# Designing a minibinder against a DUF3263 protein

A tyrosine at the end of a helix, just ahead of a loop of three glycines, was the landmark of this binding site. Around it lay an arginine, a tryptophan, a phenylalanine, prolines and acidic residues. The target was a DUF3263 domain-containing protein from Nocardiaceae, and the binder was a helical minibinder of 78 residues.

Target sequence: MTAPYSKLQSEPLSGYERELLAFSVRWEPYGGGDEFILPHFGIGPALFYRRVLDALRPVRDHQLSPDEQKRLLDFCIRKLDAQYGIGGGADCLVQCEKQ

Starting binder sequence: SELKEKYKKELEELEEFLKGKNYSESDRDFAKRALLMLANESEAKGITPEKALEIFKKVLEKNSTKMEIQKEVERILQ

Predicted complex (target, then binder):
Amino acid sequence: MTAPYSKLQSEPLSGYERELLAFSVRWEPYGGGDEFILPHFGIGPALFYRRVLDALRPVRDHQLSPDEQKRLLDFCIRKLDAQYGIGGGADCLVQCEKQ
Amino acid sequence: SELKEKYKKELEELEEFLKGKNYSESDRDFAKRALLMLANESEAKGITPEKALEIFKKVLEKNSTKMEIQKEVERILQ
Repeated sequence: MTAPYSKLQSEPLSGYERELLAFSVRWEPYGGGDEFILPHFGIGPALFYRRVLDALRPVRDHQLSPDEQKRLLDFCIRKLDAQYGIGGGADCLVQCEKQ
Repeated sequence: SELKEKYKKELEELEEFLKGKNYSESDRDFAKRALLMLANESEAKGITPEKALEIFKKVLEKNSTKMEIQKEVERILQ
């Protein structure tokens, strides 16, 4: 018989994903460190922000306060919308099609 | 966005400083973000926003790349 779910049973983040989050937390108040993403992580800003969004999903163990998670979520969405548009993300059903 | 309002005066003065200096929109946007970091985080060191702007103008004059500018800002904040 399965035990009741505990919120502590979230999917873990890799060390790489924790670095992505830490970078985002550092830079979010200032509008992002987009110019340093490629030198630091070897990926472009669009892929960077998509990976941060994945790490922020409720099932993931991001270890952020609710306020931090909300701020970063909103920030990443604005970045992707402003730089790359949501049109290329036609399968973003929760955010794009419901609105 | 909250920081943009808090430092609105300094950002406007920075924009005037950048005018006519052959900065792209991208360079101007970066400069504003770097100034926000310097101004906001240097307040703990007793540096006024007006002084932070003066310091940042010198950083811009002495450095030619975004990486150099950011590295100098972070050094000042240590």

Nothing was measured in a laboratory: every structure and outcome here was computed.

In the starting model, binder helix 2 lay across the target's landmark Tyr30 and reached its Arg26, Trp27, glycine loop, Glu35 and Phe36. Binder helix 4 met target Trp27, Glu35, Phe36 and Pro39, while Leu3 of helix 1 rested on target Pro29 and Tyr30. Each mutant was made from, and compared with, the working design, meaning the best design up to that point.

## Glu41 to Leu

Binder Glu41, on helix 2, formed a salt bridge with target Arg26 and lay against target Tyr30, to which it was hydrogen-bonded. With leucine engineered in here, the target was predicted to find the binder a far looser partner. No reliable bound arrangement emerged. Leucine offered neither charge nor hydrogen bonding, which suggested that nonpolar contact could not replace the carboxylate.

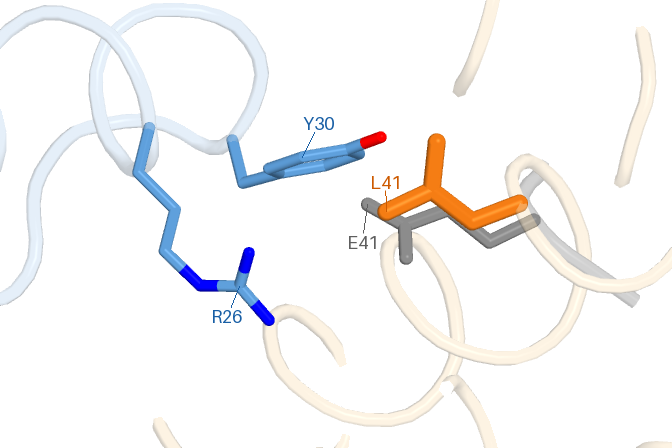
Binder Glu41 to Leu beside target Arg26 and Tyr30, with the old side chain gray, the new one orange and target residues blue. Dashes in these pictures mark polar contacts in a single prediction; the text follows the consensus of the predictions, so the two can differ.

## Phe17 to Trp

Binder Phe17, on helix 1, had no consistent contact with the target. With tryptophan in its place, predicted binding was about the same as for the working design. The larger ring did not engage the target either, probably explaining the indifference, and the change was not kept.

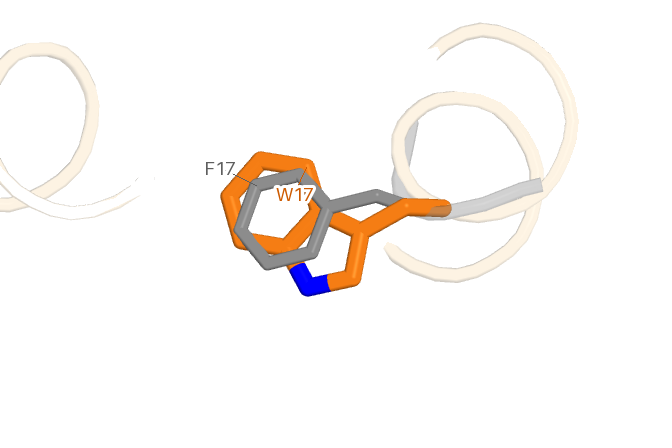
Binder Phe17 to Trp, with the old binder laid onto the new pose and no target residue near enough to draw.

## Arg33 to Glu

Binder Arg33, on helix 2, lay against target Tyr30 and Gly31, hydrogen-bonded to the backbone of Gly32 and formed a salt bridge with Glu35. Grafting glutamate into this position greatly loosened the modelled grip on the target. The binder could no longer be placed with confidence. A glutamate could not donate the hydrogen bond, and its charge probably repelled target Glu35.

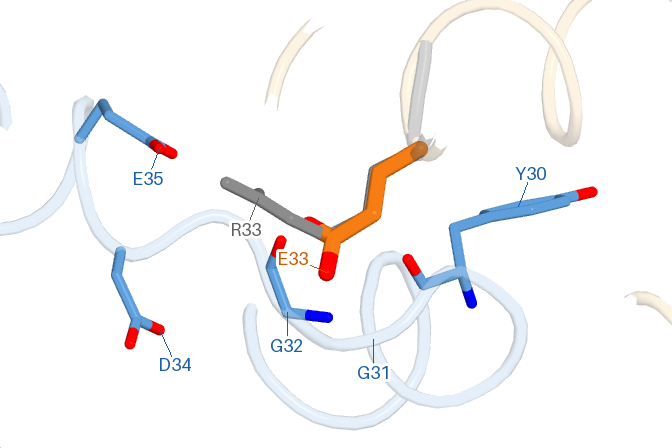
Binder Arg33 to Glu, overlaid on the earlier pose, near target Tyr30, Gly31, Gly32 and Glu35.

## Met37 to Tyr

Binder Met37, on helix 2, nestled against target Arg26, Trp27 and Tyr30. Introduced here, tyrosine was a large setback for predicted binding. The model settled on no dependable complex. A rigid ring may have been unable to follow a surface that flexible methionine fitted.

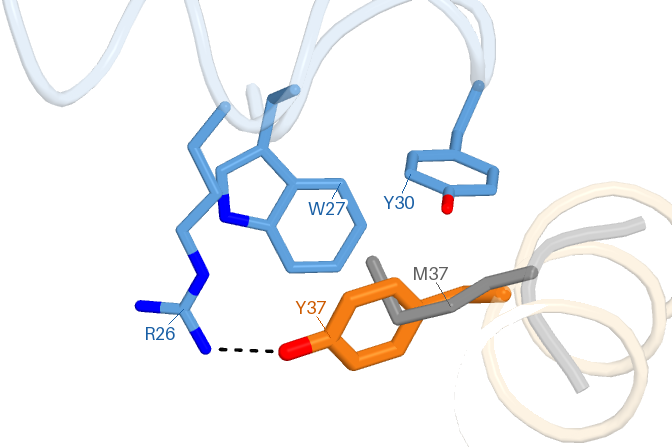
Binder Met37 to Tyr among target Arg26, Trp27 and Tyr30.

## Glu74 to Trp

Binder Glu74, on helix 4, only grazed target Arg26. With tryptophan there, the mutant was predicted to rank below the working design as a binder. The new ring did lie against target Trp27, but that contact apparently failed to repay the loss of a negative charge near the arginine.

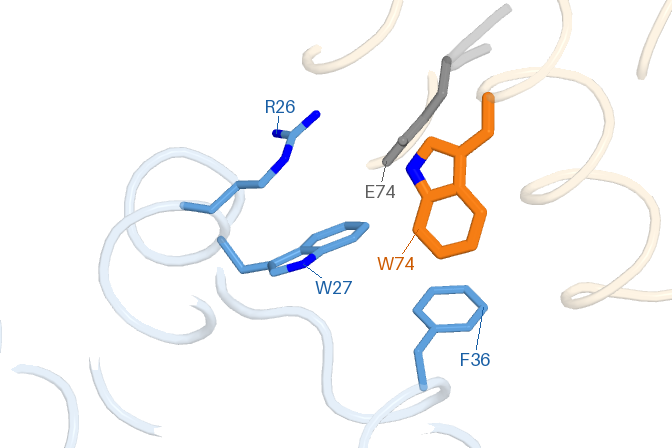
Binder Glu74 to Trp with target Arg26, Trp27 and Phe36.

## Met37 to Glu

This mutant put glutamate where binder Met37 had touched target Arg26, Trp27 and Tyr30. The target was expected to find it a much looser partner. Its position on the target was uncertain. Although an arginine was nearby, burying a carboxylate against aromatic rings probably cost more in lost hydration than charge pairing could return.

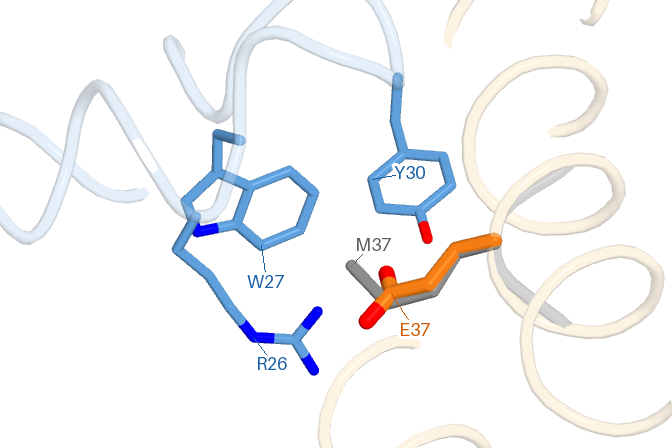
Binder Met37 to Glu, overlaid on the earlier pose, with target Arg26, Trp27 and Tyr30.

## Met37 to Leu

Leucine, another nonpolar residue, replaced binder Met37 in its seat against target Arg26, Trp27 and Tyr30. With this change in place, computed binding was far weaker than for the working design. No trustworthy complex was obtained. Hydrophobicity alone seemed insufficient, perhaps because the shorter, forked leucine lacked methionine's reach.

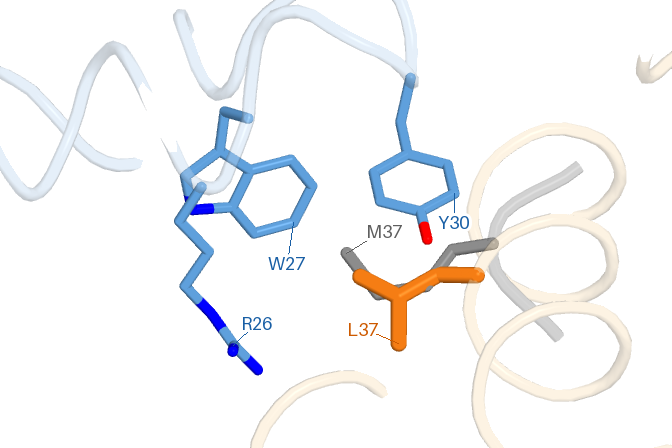
Binder Met37 to Leu beside target Arg26, Trp27 and Tyr30.

## Glu74 to Arg

Arginine reversed the charge of binder Glu74, which had brushed target Arg26. Grafting it onto the working design loosened the predicted grip. The bound geometry became unreliable. Repulsion between the arginines was plausible, and, as with tryptophan here, a potentially helpful acid had gone.

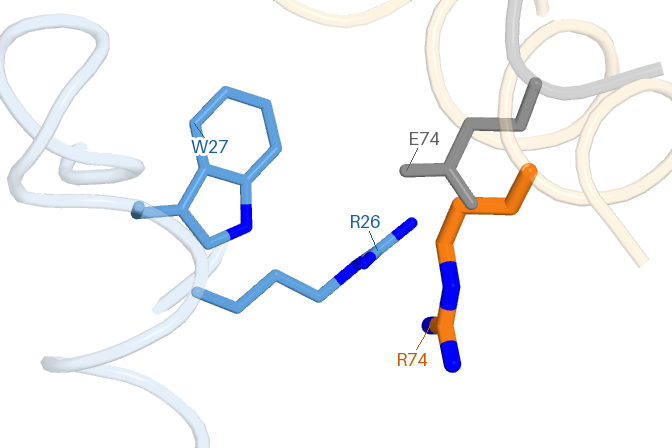
Binder Glu74 to Arg near target Arg26 and Trp27.

## Met37 to Ala

Alanine trimmed binder Met37, the neighbor of target Arg26, Trp27 and Tyr30, to a methyl group. In the prediction, this was a major setback for binding. The binder had no well-defined placement. Since alanine was unlikely to clash with anything, the result suggested that methionine's packing actively supported the interface.

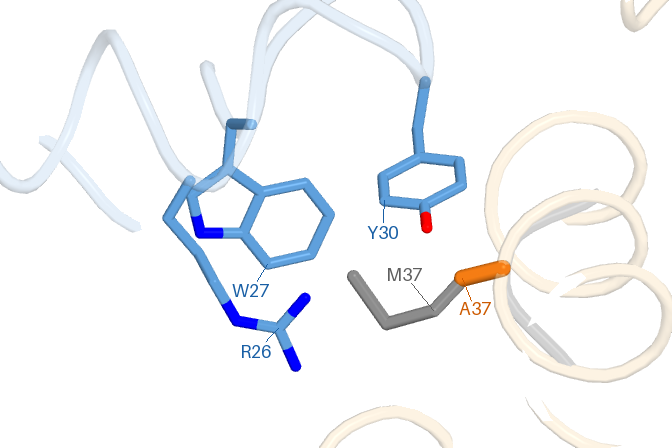
Binder Met37 to Ala, overlaid on the earlier pose, with target Arg26, Trp27 and Tyr30.

## Phe30 to Leu

Binder Phe30, on helix 2, rested against target Phe36. With leucine instead, the mutant was expected to rank far below the working design as a binder. The model gave no convincing bound structure. The target's phenylalanine probably needed a broad aromatic partner, which the smaller aliphatic side chain could not imitate.

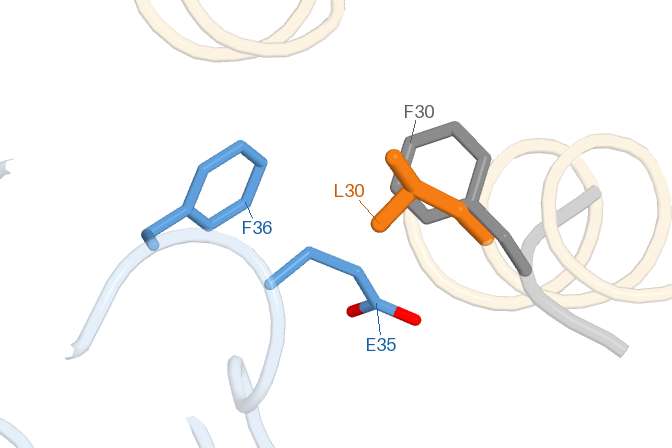
Binder Phe30 to Leu beside target Glu35 and Phe36.

## Met67 to Ala

Binder Met67, on helix 4, leaned on target Phe36 and Pro39. With alanine engineered in, the target was predicted to find the binder an essentially unchanged partner. Ala67 made only glancing contact with target Phe36, so the lost packing appeared dispensable: a visible contact was not necessarily an important one. The working design kept Met67.

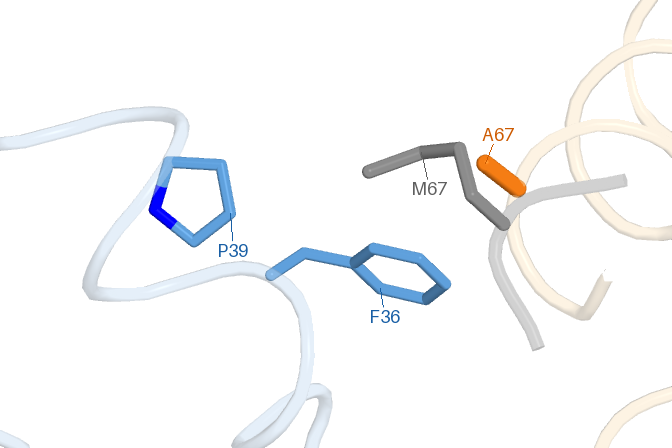
Binder Met67 to Ala with target Phe36 and Pro39.

## Asn40 to Val

Binder Asn40, on helix 2, hydrogen-bonded to target Tyr30. With valine in place, modelled binding was weaker than for the working design. The complex could not be modelled confidently. Valine's side chain had no way to make that hydrogen bond, which was the likely cause.

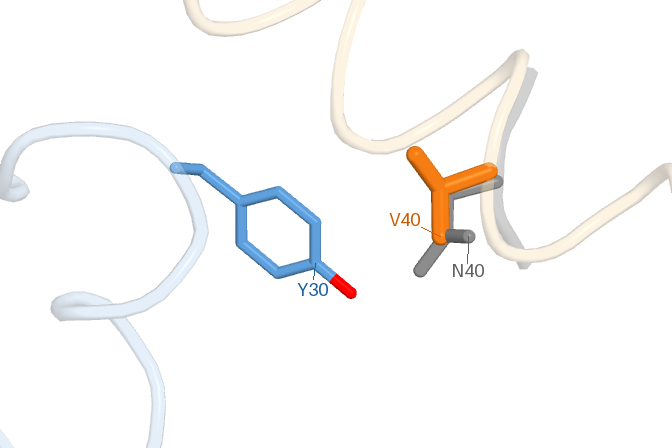
Binder Asn40 to Val beside target Tyr30.

## Lys71 to Glu

Binder Lys71, on helix 4, made no lasting contact with the target. Grafting glutamate into this position greatly improved the predicted grip, and the mutant replaced the starting sequence as the working design.

Glu71 made no lasting contact either, but binder Glu74, about one helical turn away, now formed a salt bridge with target Arg26. Lys71 may have been holding Glu74 in a pairing within the helix, or the reversal may have made this face more attractive to the arginine. Either way, the benefit seemed indirect.

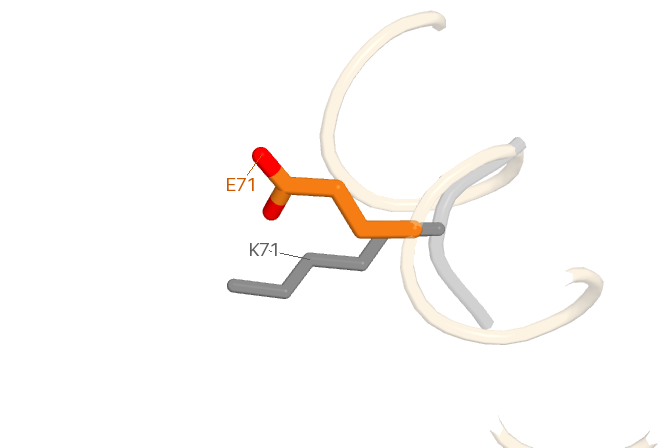
Binder Lys71 to Glu, with no target residue close enough to draw.

## Ala34 to Ile

Binder Ala34 sat on helix 2 between Phe30 and Met37, without steadily touching the target. Introduced into the working design, which now carried Glu71, isoleucine was a large setback for computed binding. Ile34 reached target Trp27, but binder Lys66 lost its salt bridge to target Glu35. The added bulk probably nudged the partners out of their earlier fit.

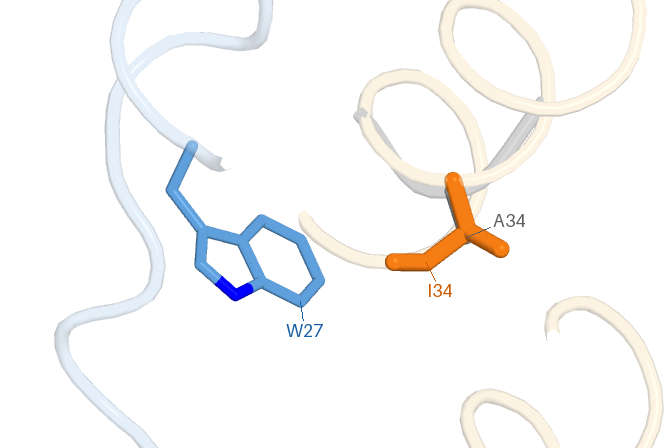
Binder Ala34 to Ile beside target Trp27.

## Met37 to Val

Valine replaced binder Met37, which spanned target Arg26, Trp27 and Tyr30. The mutant was predicted to rank far below the working design as a binder. Val37 touched only target Tyr30, apparently too short to reach the others. Together, the substitutions here pointed to a need for a long, flexible, unbranched and nonpolar side chain.

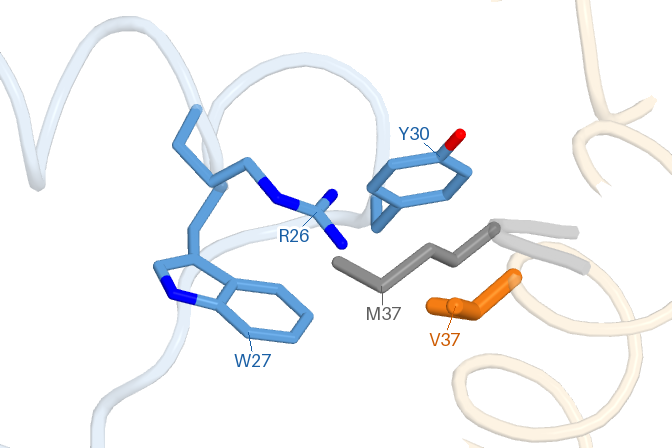
Binder Met37 to Val among target Arg26, Trp27 and Tyr30.

## Glu41 to Lys

Lysine replaced binder Glu41, the salt-bridge partner of target Arg26 and a hydrogen-bond partner of target Tyr30. The target was expected to find this mutant a far looser partner. No credible docking remained. Lysine probably repelled the arginine, although the earlier leucine result suggested that losing the carboxylate was damaging enough by itself.

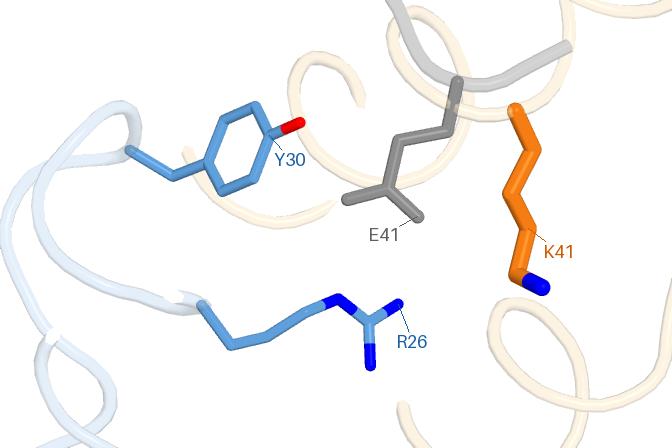
Binder Glu41 to Lys, overlaid on the earlier pose, with target Arg26 and Tyr30.

## Asn40 to Asp

In the working design, binder Asn40 both hydrogen-bonded to target Tyr30 and lay against it. With aspartate in place, predicted binding was stronger, and the change was carried forward alongside Glu71.

Asp40 made the same contacts, so these alone did not explain the gain. A carboxylate of nearly the same shape may have accepted a stronger hydrogen bond from the tyrosine hydroxyl, a reading consistent with the loss seen for valine.

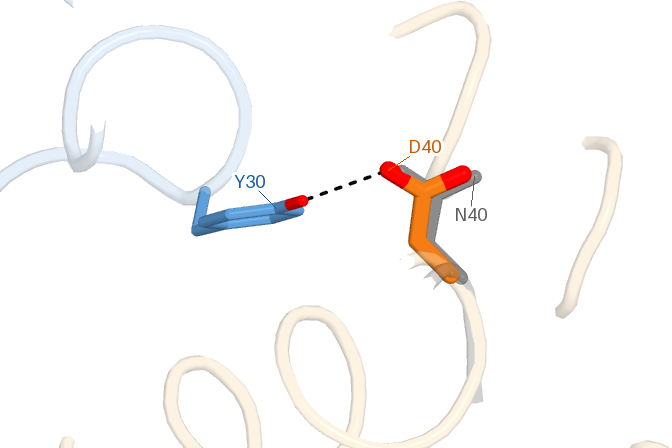
Binder Asn40 to Asp beside target Tyr30.

## Arg33 to Trp

Tryptophan replaced binder Arg33, which ran past target Tyr30 and Gly31 to bond with the Gly32 backbone and Glu35. Grafting it onto the working design sharply loosened the computed grip. The binding mode was left unresolved. Like glutamate, tryptophan lacked the positive charge and flexible reach that seemed to suit this loop.

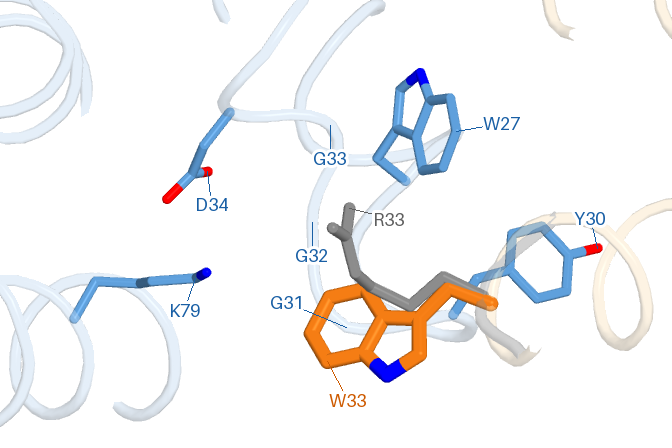
Binder Arg33 to Trp, overlaid on the earlier pose, near target Trp27, Tyr30, Gly31 through Gly33, and Asp34.

## Gln70 to Tyr

Binder Gln70, on helix 4, lay against target Trp27 and Phe36. Introduced here, tyrosine was a large setback for predicted binding. Tyr70 touched the same rings, while binder Lys66 gained contact with target Phe36 and binder Leu36 lost its contact with target Tyr30. The bulkier side chain may have tilted the binder, though the contacts gave no clear account of so large a loss.

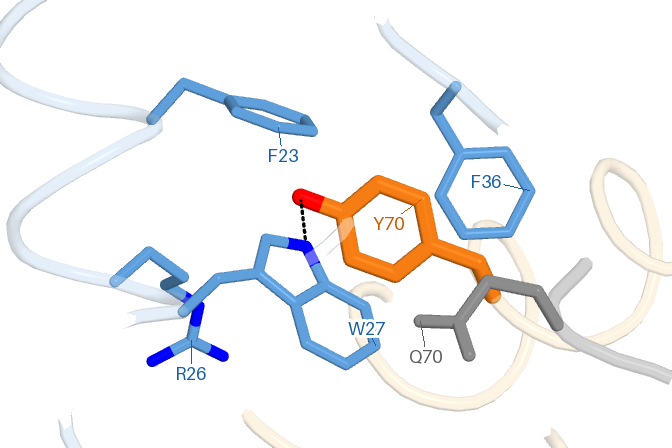
Binder Gln70 to Tyr with target Phe23, Arg26, Trp27 and Phe36.

## The final design

The best design carried Lys71 to Glu and Asn40 to Asp. It was predicted to be a far better binder than the starting design, and its interface was modelled with confidence.

Final binder sequence: SELKEKYKKELEELEEFLKGKNYSESDRDFAKRALLMLADESEAKGITPEKALEIFKKVLEKNSTKMEIQEEVERILQ

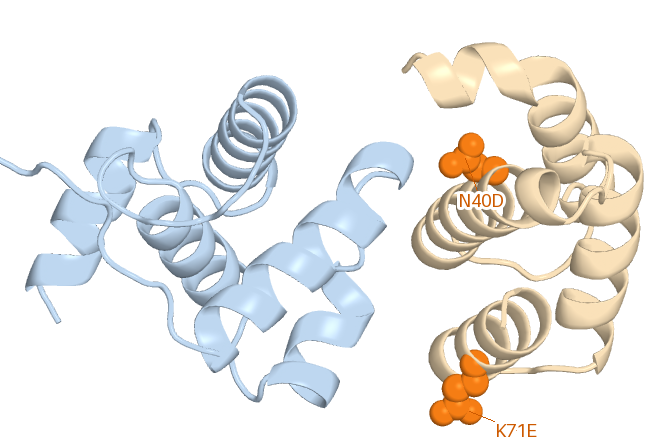
The whole final complex, with the target pale blue, the binder pale orange and the changed binder side chains, Asp40 and Glu71, as orange spheres.

## What this target wanted from a binder

The predictions favored an interface carried by binder helix 2. Methionine at position 37 fitted against target Arg26, Trp27 and Tyr30 as no tested substitute did. Arginine at 33 served the target's glycine loop and Glu35, and phenylalanine at 30 met target Phe36. Binder Asp40 and Glu41 supplied carboxylates for target Tyr30, with Glu41 also pairing with target Arg26.

On binder helix 4, the predictions favored glutamate at both 71 and 74, the latter bridging to target Arg26. Binder Met67 tolerated alanine, and Phe17 on helix 1 tolerated tryptophan, without benefit in either case.

The models argued against removing or reversing the charges at binder positions 33, 41 and 74, making position 40 nonpolar, or adding bulk at 34 and 70. Larger side chains that touched target Trp27 consistently lowered predicted binding. Preserving the close fit while tuning nearby charge was the favored route.